The target was a bacterial type II toxin-antitoxin system RelE/ParE family toxin.

Target sequence: MRYEVVITRSAERELKSLSVAVAQRIGDRLRALANGQHPGQARRLKGSANFRLRVGDYRVIYTVEDQSRRVTILAIGHRRDVYKDR

Starting nanobody, numbered sequentially along the chain: QVQLVESGGGLVQAGGSLRLACIASGRTSSIKSMAWFRQAPGKEREFVAAILWLLGITYYGESVKGRFTISRDNAKNTVYLQMNRLKPEDTAVYFCAADVKRLRFSPNERHYNFWGQGTQVTVSS

Modelled complex:
């Protein structure tokens, strides 16, 4: 079953700041999420409904709403920057 | 306002190929994604494929995955649908649609703000 994948304005700005190659690699993983293909090692962040997915040196923070079949991409950033908010 | 015009439909034998084009004009800078939908006689409109404008990320309906390819021309506001290994059940009017509000993949037709008139694809056995 297909998921809607929504990219927040914050995550959109982060995507625009990346090189084309990095943005494309992240895009490929987002497409997998839209197809319902969850990576075996997607990690749920402590104390939240948020998930973390690694793409090279970058992390994608997202939520999944199974009832509405929606994935929301909250943040994209370099692994060092993304971990600072934990 | 965005205007969408489809072309490339026609009659083709089963197993054959067609390439549809959708040319967008007007306020095309507002486009966040474009999609193809199709409607066979007596059936509900069905999602076929979508492409996110920013990254060119593609997303396909189950019935066409592996056979159809959506793409865009970066220099023009044009989206293509390459349809290979066509089957009689692919016979439908194909519509191009644009989402100007949110950067998203969506199979839900209600999320698309502007629509073309459609182009007929007929696949004979």
């Amino acid at each position: 079953m297909r998921y809607e994948v929504v990219i927040t304005r914050s995550a959109e700005r982060e995507l625009k700041s990346l090189s084309v190659a990095v943005a494309q690699r992240i895009g490929d993983r987002l497409r997998a999420l839209a197809n319902g293909q969850h990576p075996g090692q997607a990690r749920r962040l402590k104390g939240s409904a948020n998930f973390r997915l690694r793409v090279g040196d970058y992390r994608v923070i997202y939520t999944v709403e199974d009832q509405s079949r929606r994935v929301t991409i909250l943040a994209i950033g370099h692994r060092r920057d993304v971990y600072k908010d934990r | 306002q965005v205007q969408l015009v489809e072309s490339g439909g026609g009659l083709v034998q089963a197993g054959g190929s067609l390439r549809l084009a959708c040319i967008a004009s007007g306020r095309t800078s507002s486009i966040k994604s474009m999609a193809w939908f199709r409607q066979a006689p007596g059936k509900e409109r069905e999602f076929v494929a979508a492409i996110l404008w920013l990254l060119g990320i593609t997303y396909y309906g189950e019935s066409v995955k592996g056979r159809f390819t959506i793409s865009r021309d970066n220099a023009k506001n044009t989206v293509y649908l390459q349809m290979n290994r066509l089957k009689p059940e692919d016979t439908a009017v194909y519509f191009c649609a644009a989402d100007v509000k949110r950067l998203r993949f969506s199979p839900n037709e209600r999320h698309y703000n502007f629509w073309g008139q459609g182009t007929q694809v007929t696949v004979s056995s």

Every structure and binding effect described here came from computation rather than measurement.

We begin with isoleucine in place of the binder's Leu55 and asparagine in place of Gly56, both in CDR2. Leu55 had rested against target Leu15 and Ala23, while Gly56 had no steady partner. This mutant was predicted to far outperform the starting design and became the running best. Ile55 kept only the Leu15 contact and Asn56 stayed free, but binder Ile57 reached target Gln24 and binder Phe105 reached target Arg31. The pair may have helped by reseating the loop.

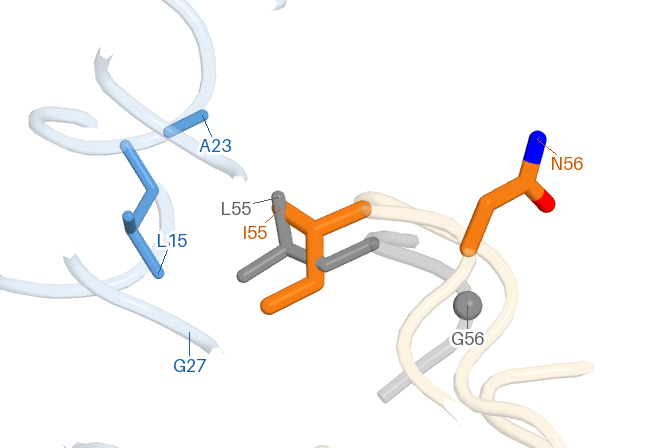
Isoleucine in place of Leu55 and asparagine in place of Gly56, with old side chains gray, new ones orange, and target Leu15, Ala23 and Gly27 blue. Each close-up shows one of several predicted models, with close polar atoms joined by dashes; some don't hold up in repeat predictions, and the text doesn't count them.

Next came threonine in place of Ile57 and, in CDR3, isoleucine in place of Phe105. Ile57 had touched target Gln24, Gly27 and Arg31; Phe105 had sat among target Met1, Val5, Leu30, Arg31 and Ala34, pairing backbones with Val5. Predicted binding went up, and both substitutions were kept. Thr57 gave up Gln24, Ile105 retained the ring's partners, and binder Ile55 and Ser106 met target Ala23 and Glu4, respectively. Smaller side chains perhaps allowed a closer approach.

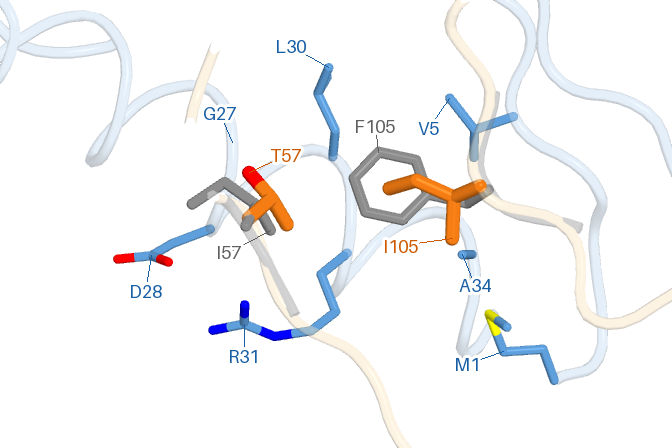
Threonine in place of Ile57 and isoleucine in place of Phe105, near target Val5, Gly27, Leu30 and Arg31.

Tryptophan then went in place of Leu54, which had leaned on target Leu15 and Lys16, and glutamate in place of Thr58, whose backbone had hydrogen-bonded to target Arg31. As modeled, this appeared to impair binding severely, and the running best stood. Trp54 kept the same partners and Glu58 formed a salt bridge with Arg31, but binder Ile55 lost target Leu15, and Ile105 lost target Met1 and Val5. New polar contacts apparently could not repay the lost hydrophobic packing.

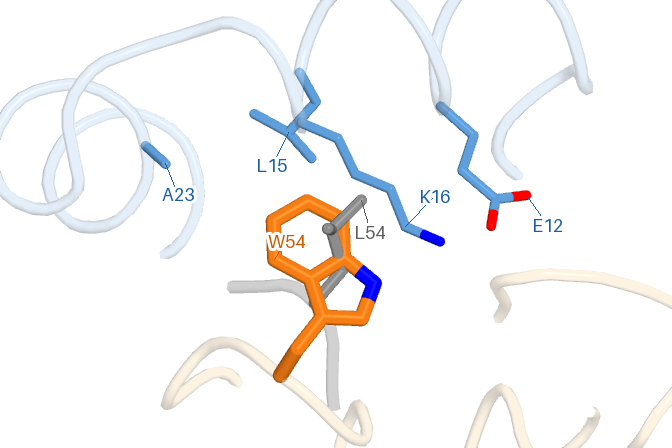
Tryptophan in place of Leu54, near target Glu12, Leu15, Lys16 and Ala23.

Another mutant had serine in place of Thr57 and isoleucine in place of CDR3's Leu103. Thr57 had lain against target Gly27 and Arg31; Leu103 had touched target Ile7 and Glu12, pairing backbones with Ile7. In the prediction, it fell far short of the running best. Ile103 preserved those contacts and Ser57 hydrogen-bonded to the Gly27 backbone, but neither Ser57 nor binder Ile105 packed against Arg31. Threonine's methyl group, leucine's shape, or both may have mattered.

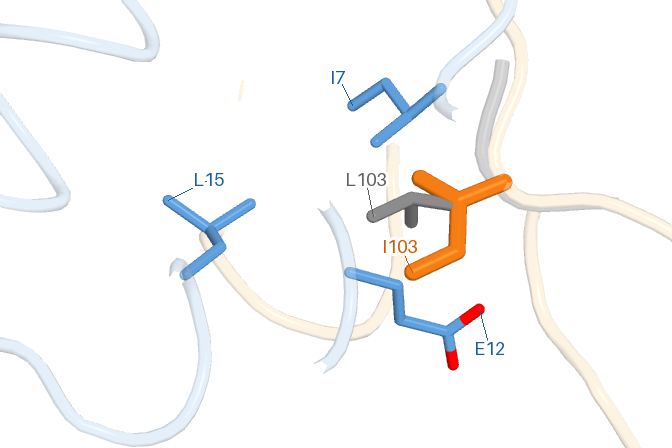
Isoleucine in place of Leu103, near target Ile7, Glu12 and Leu15.

Then came tyrosine in place of Arg102, which had only grazed target Val6 and Ile7, and threonine in place of Leu103, beside target Ile7 and Glu12. Computed binding went down. Tyr102 found no lasting partner, while Thr103 held Ile7 and hydrogen-bonded to Glu12. Despite gains elsewhere, binder Ile105 lost its packing against target Val5, Leu30 and Arg31, a plausible source of the decline.

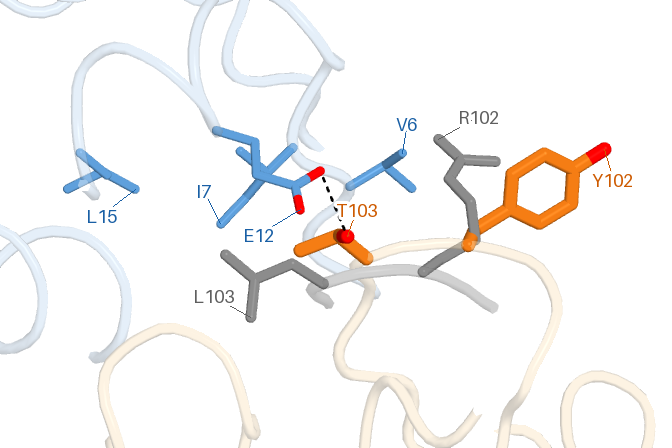
Tyrosine in place of Arg102 and threonine in place of Leu103, near target Val6, Ile7, Glu12 and Leu15.

Arginine in place of Thr57 was modeled with tyrosine in place of Arg104. The threonine had touched target Gly27 and Arg31, and Arg104 had touched target Val6. The pair appeared to damage predicted binding greatly. The binder could not be placed reliably, so contacts offered no explanation, although a long, positive side chain might sit badly beside Arg31.

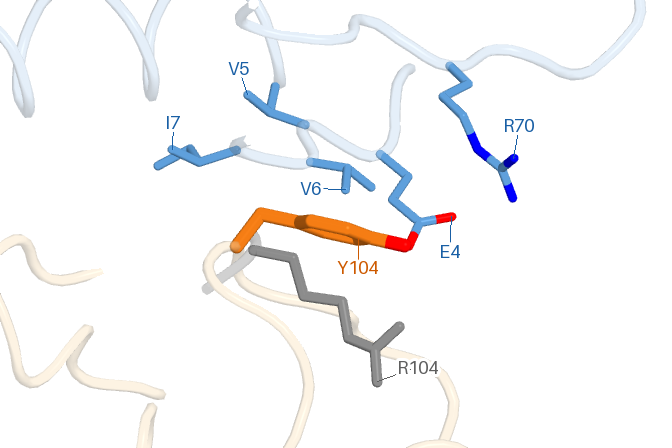
Tyrosine in place of Arg104, overlaid on the earlier pose near target Glu4, Val5 and Val6.

The following mutant carried serine in place of Thr58, whose backbone had bonded to target Arg31, and threonine in place of CDR3's Pro107, which had touched target Met1. It was predicted to outperform the running best, and both substitutions were carried forward. The contacts were unchanged and did not explain the gain; removing proline's ring might have relaxed the loop.

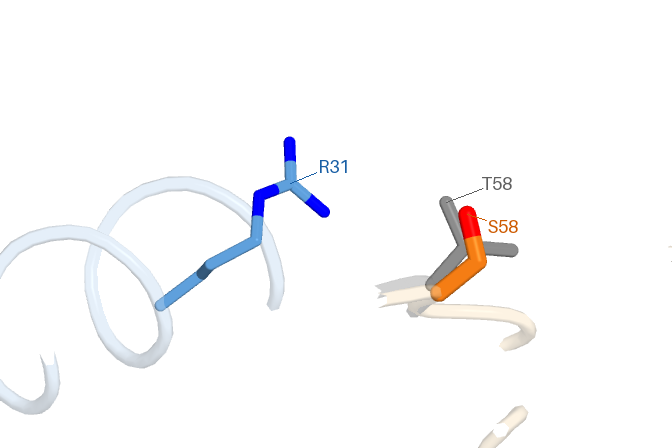
Serine in place of Thr58, beside target Arg31.

On that background, phenylalanine went in place of Leu103, the neighbor of target Ile7 and Glu12, and glycine in place of Ser106, the neighbor of target Glu4. What happened to predicted binding was that it dropped. Phe103 traded Glu12 for target Leu15, and Gly106 made no steady contact. Binder Arg104 gained a salt bridge to Glu4, but packing lapsed between Thr57 and target Arg31, and between Ile105 and target Val5. The larger ring or the looser backbone may have disturbed the fit.

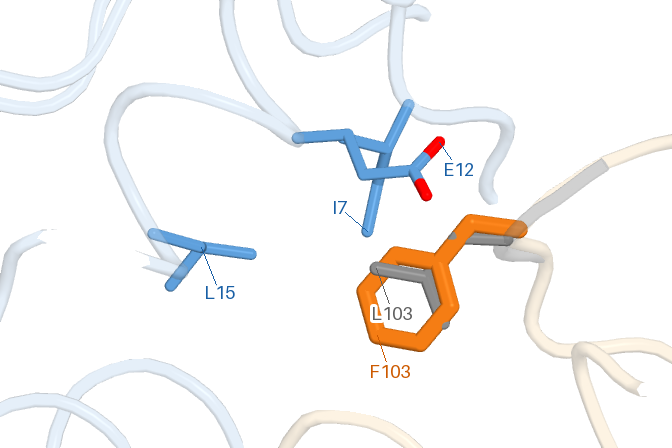
Phenylalanine in place of Leu103, near target Ile7, Glu12 and Leu15.

We turn to asparagine in place of CDR1's Lys32, with histidine in place of Thr57. Lys32 had formed a salt bridge with target Glu12, close to the target's positive Arg9 and Lys16; Thr57 had faced target Gly27 and Arg31. Modeled binding was badly impaired, and no dependable pose emerged. Losing the bridge or crowding the helix at Gly27 could each have contributed.

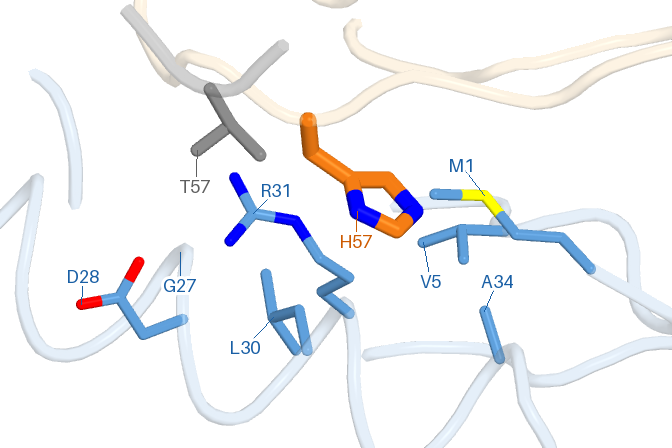
Histidine in place of Thr57, near target Gly27, Asp28, Leu30 and Arg31.

Aspartate in place of Tyr59 was assessed with asparagine in place of Arg104. The CDR2 tyrosine had covered target Met1 and Arg31, and Arg104 had lain along target Val6. The mutant was predicted to underperform the running best by a wide margin. Asp59 had no steady partner, while Asn104 hydrogen-bonded to the backbone of target Tyr3 and Val5. The binder shifted, losing its backbone bonds to target Arg31 and Ile7, which probably outweighed the new contacts.

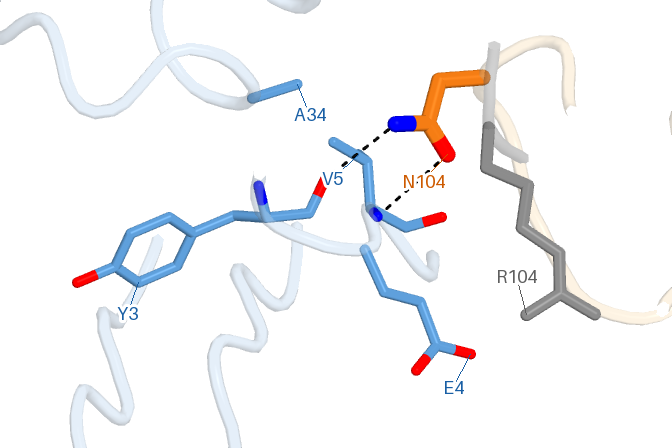
Asparagine in place of Arg104, with the old binder overlaid on the new pose near target Tyr3, Glu4 and Val5.

Next were glutamate in place of Arg102, at the fringe of target Val6 and Ile7, and methionine in place of Ile105, nestled among target Met1, Val5, Leu30, Arg31 and Ala34. Predicted binding stayed about level, and neither was adopted. Glu102 merely brushed Val6, Met105 kept everything but Ala34, and binder Ile55 let go of target Ala23. This suggested a peripheral role for position 102 and some latitude among hydrophobic residues at 105.

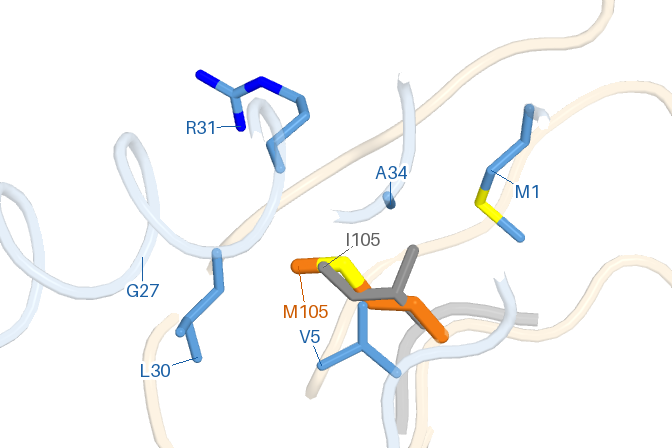
Methionine in place of Ile105, near target Met1, Val5, Leu30, Arg31 and Ala34.

Back in CDR2, methionine went in place of Leu54 and arginine in place of Ile55. Both old residues had touched target Leu15, with Leu54 also reaching target Lys16 and Ile55 target Ala23. In the model, this appeared to weaken binding sharply. The pose was too uncertain to interpret, but a charge would plausibly be unwelcome against Leu15 and Ala23.

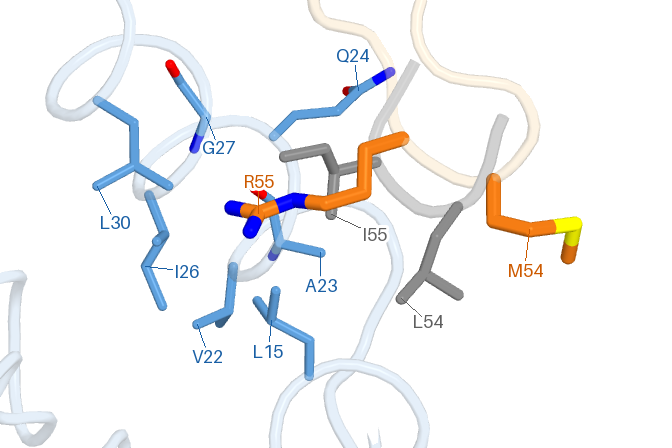
Methionine in place of Leu54 and arginine in place of Ile55, overlaid on the earlier pose near target Leu15, Ala23 and Gly27.

Isoleucine in place of Leu54 came with phenylalanine in place of Thr107. The leucine had contacted target Leu15 and Lys16, and the threonine target Met1. This mutant was predicted to perform much like the running best, which was retained. Ile54 exchanged Leu15 for target Glu12, Phe107 met target Arg2, and binder Tyr59, Ile105 and Ser106 lost some packing. Gains and losses may have roughly canceled.

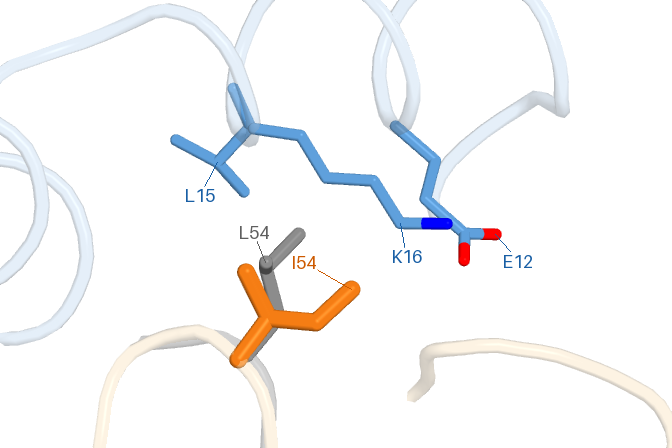
Isoleucine in place of Leu54, near target Glu12, Leu15 and Lys16.

Isoleucine in place of Leu103, which had touched target Ile7 and Glu12, was then paired with glutamate in place of Ser106, which had touched target Glu4. Computed binding fell steeply. Ile103 kept leucine's contacts, but Glu106 brought a negative charge beside Glu4, and binder Thr107 lost target Met1. Repulsion was a likely contributor, though isoleucine's branching near the backbone may also have hurt.

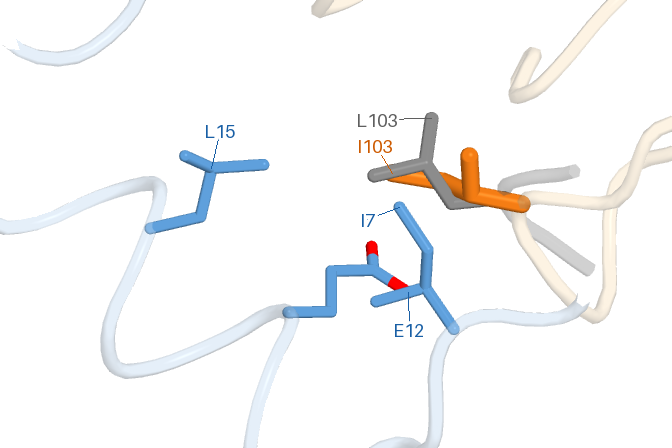
Isoleucine in place of Leu103, beside target Ile7, Glu12 and Leu15.

Another combination put asparagine in place of Lys32, the salt-bridge partner of target Glu12, and valine in place of Tyr59, which had rested on target Met1 and Arg31. It appeared to impair modeled binding heavily and gave no trustworthy pose. Asparagine lacks the charge and valine the aromatic reach, so either could have been responsible.

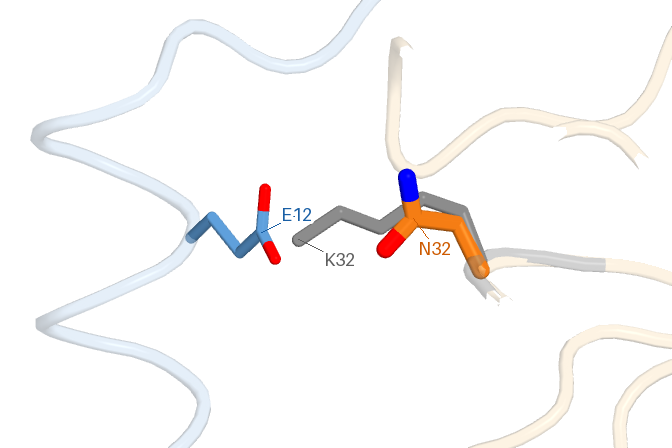
Asparagine in place of Lys32, overlaid on the earlier pose beside target Glu12.

Glutamate in place of Lys32 was assessed with serine in place of Arg102. The lysine had paired with target Glu12, while the arginine had skimmed target Val6 and Ile7. The binder was predicted to do far worse than the running best, and its placement was unresolved. Since position 102 had tolerated glutamate earlier, the charge reversal facing Glu12 seemed the likelier cause.

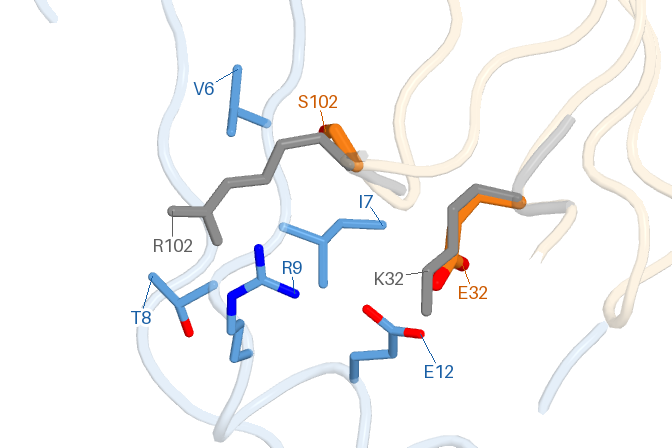
Glutamate in place of Lys32 and serine in place of Arg102, overlaid on the earlier pose near target Val6, Ile7, Arg9 and Glu12.

Phenylalanine in place of Leu103 returned with aspartate in place of Ser106. Leucine had packed against target Ile7 and Glu12, and serine against target Glu4. Predicted binding went far down. Phe103 again swapped Glu12 for target Leu15, and binder Arg104 again bridged to Glu4, but Asp106 now sat against that same acid. This mutant differed from the earlier Phe103 mutant only in having aspartate rather than glycine at 106, so the larger loss pointed to charge repulsion.

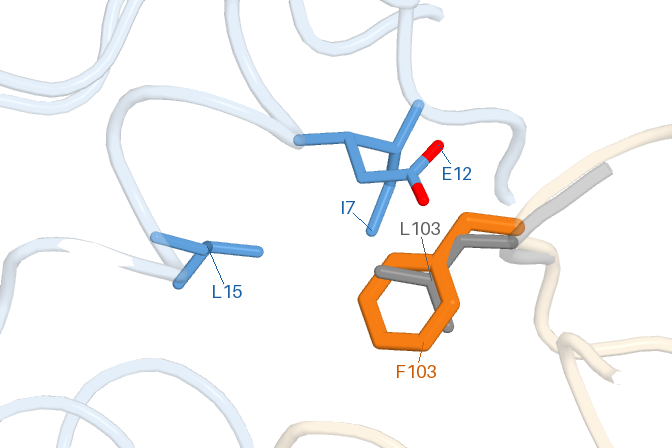
Phenylalanine in place of Leu103, beside target Ile7, Glu12 and Leu15.

The best design overall was the seventh mutant, which had accumulated Ile55, Asn56, Thr57, Ser58, Ile105 and Thr107. It had a confidently modeled interface and was predicted to bind far better than the start.

Final sequence: QVQLVESGGGLVQAGGSLRLACIASGRTSSIKSMAWFRQAPGKEREFVAAILWLINTSYYGESVKGRFTISRDNAKNTVYLQMNRLKPEDTAVYFCAADVKRLRISTNERHYNFWGQGTQVTVSS

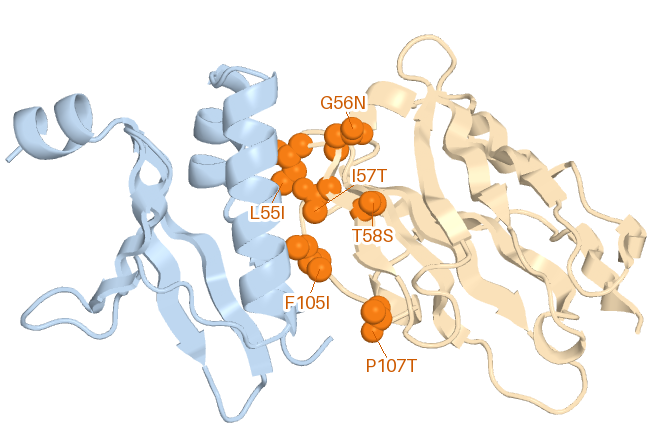
The final complex, with the target pale blue, the binder pale orange, and side chains that differ from the start as orange spheres.

So what did this target want? Substitutions came in pairs, so preferences at single positions remain inferences. The predictions favored a CDR3 whose backbone paired with target Ile7 and Val5, with leucine at 103 and a hydrophobic residue, isoleucine or perhaps methionine, at 105. They favored keeping Arg104 along target Val6 and a small, neutral serine at 106 beside target Glu4. In CDR2, they favored aliphatic residues at 54 and 55 around target Leu15, a compact threonine at 57 against target Gly27, and Tyr59 over target Met1 and Arg31. In CDR1, they favored Lys32 opposite target Glu12.

The predictions argued against removing that lysine, putting an acid at 106, replacing Leu103, or introducing tryptophan at 54, arginine at 55, or serine, histidine or arginine at 57. Throughout, a new salt bridge or hydrogen bond did not improve predicted binding when established packing was lost along with it.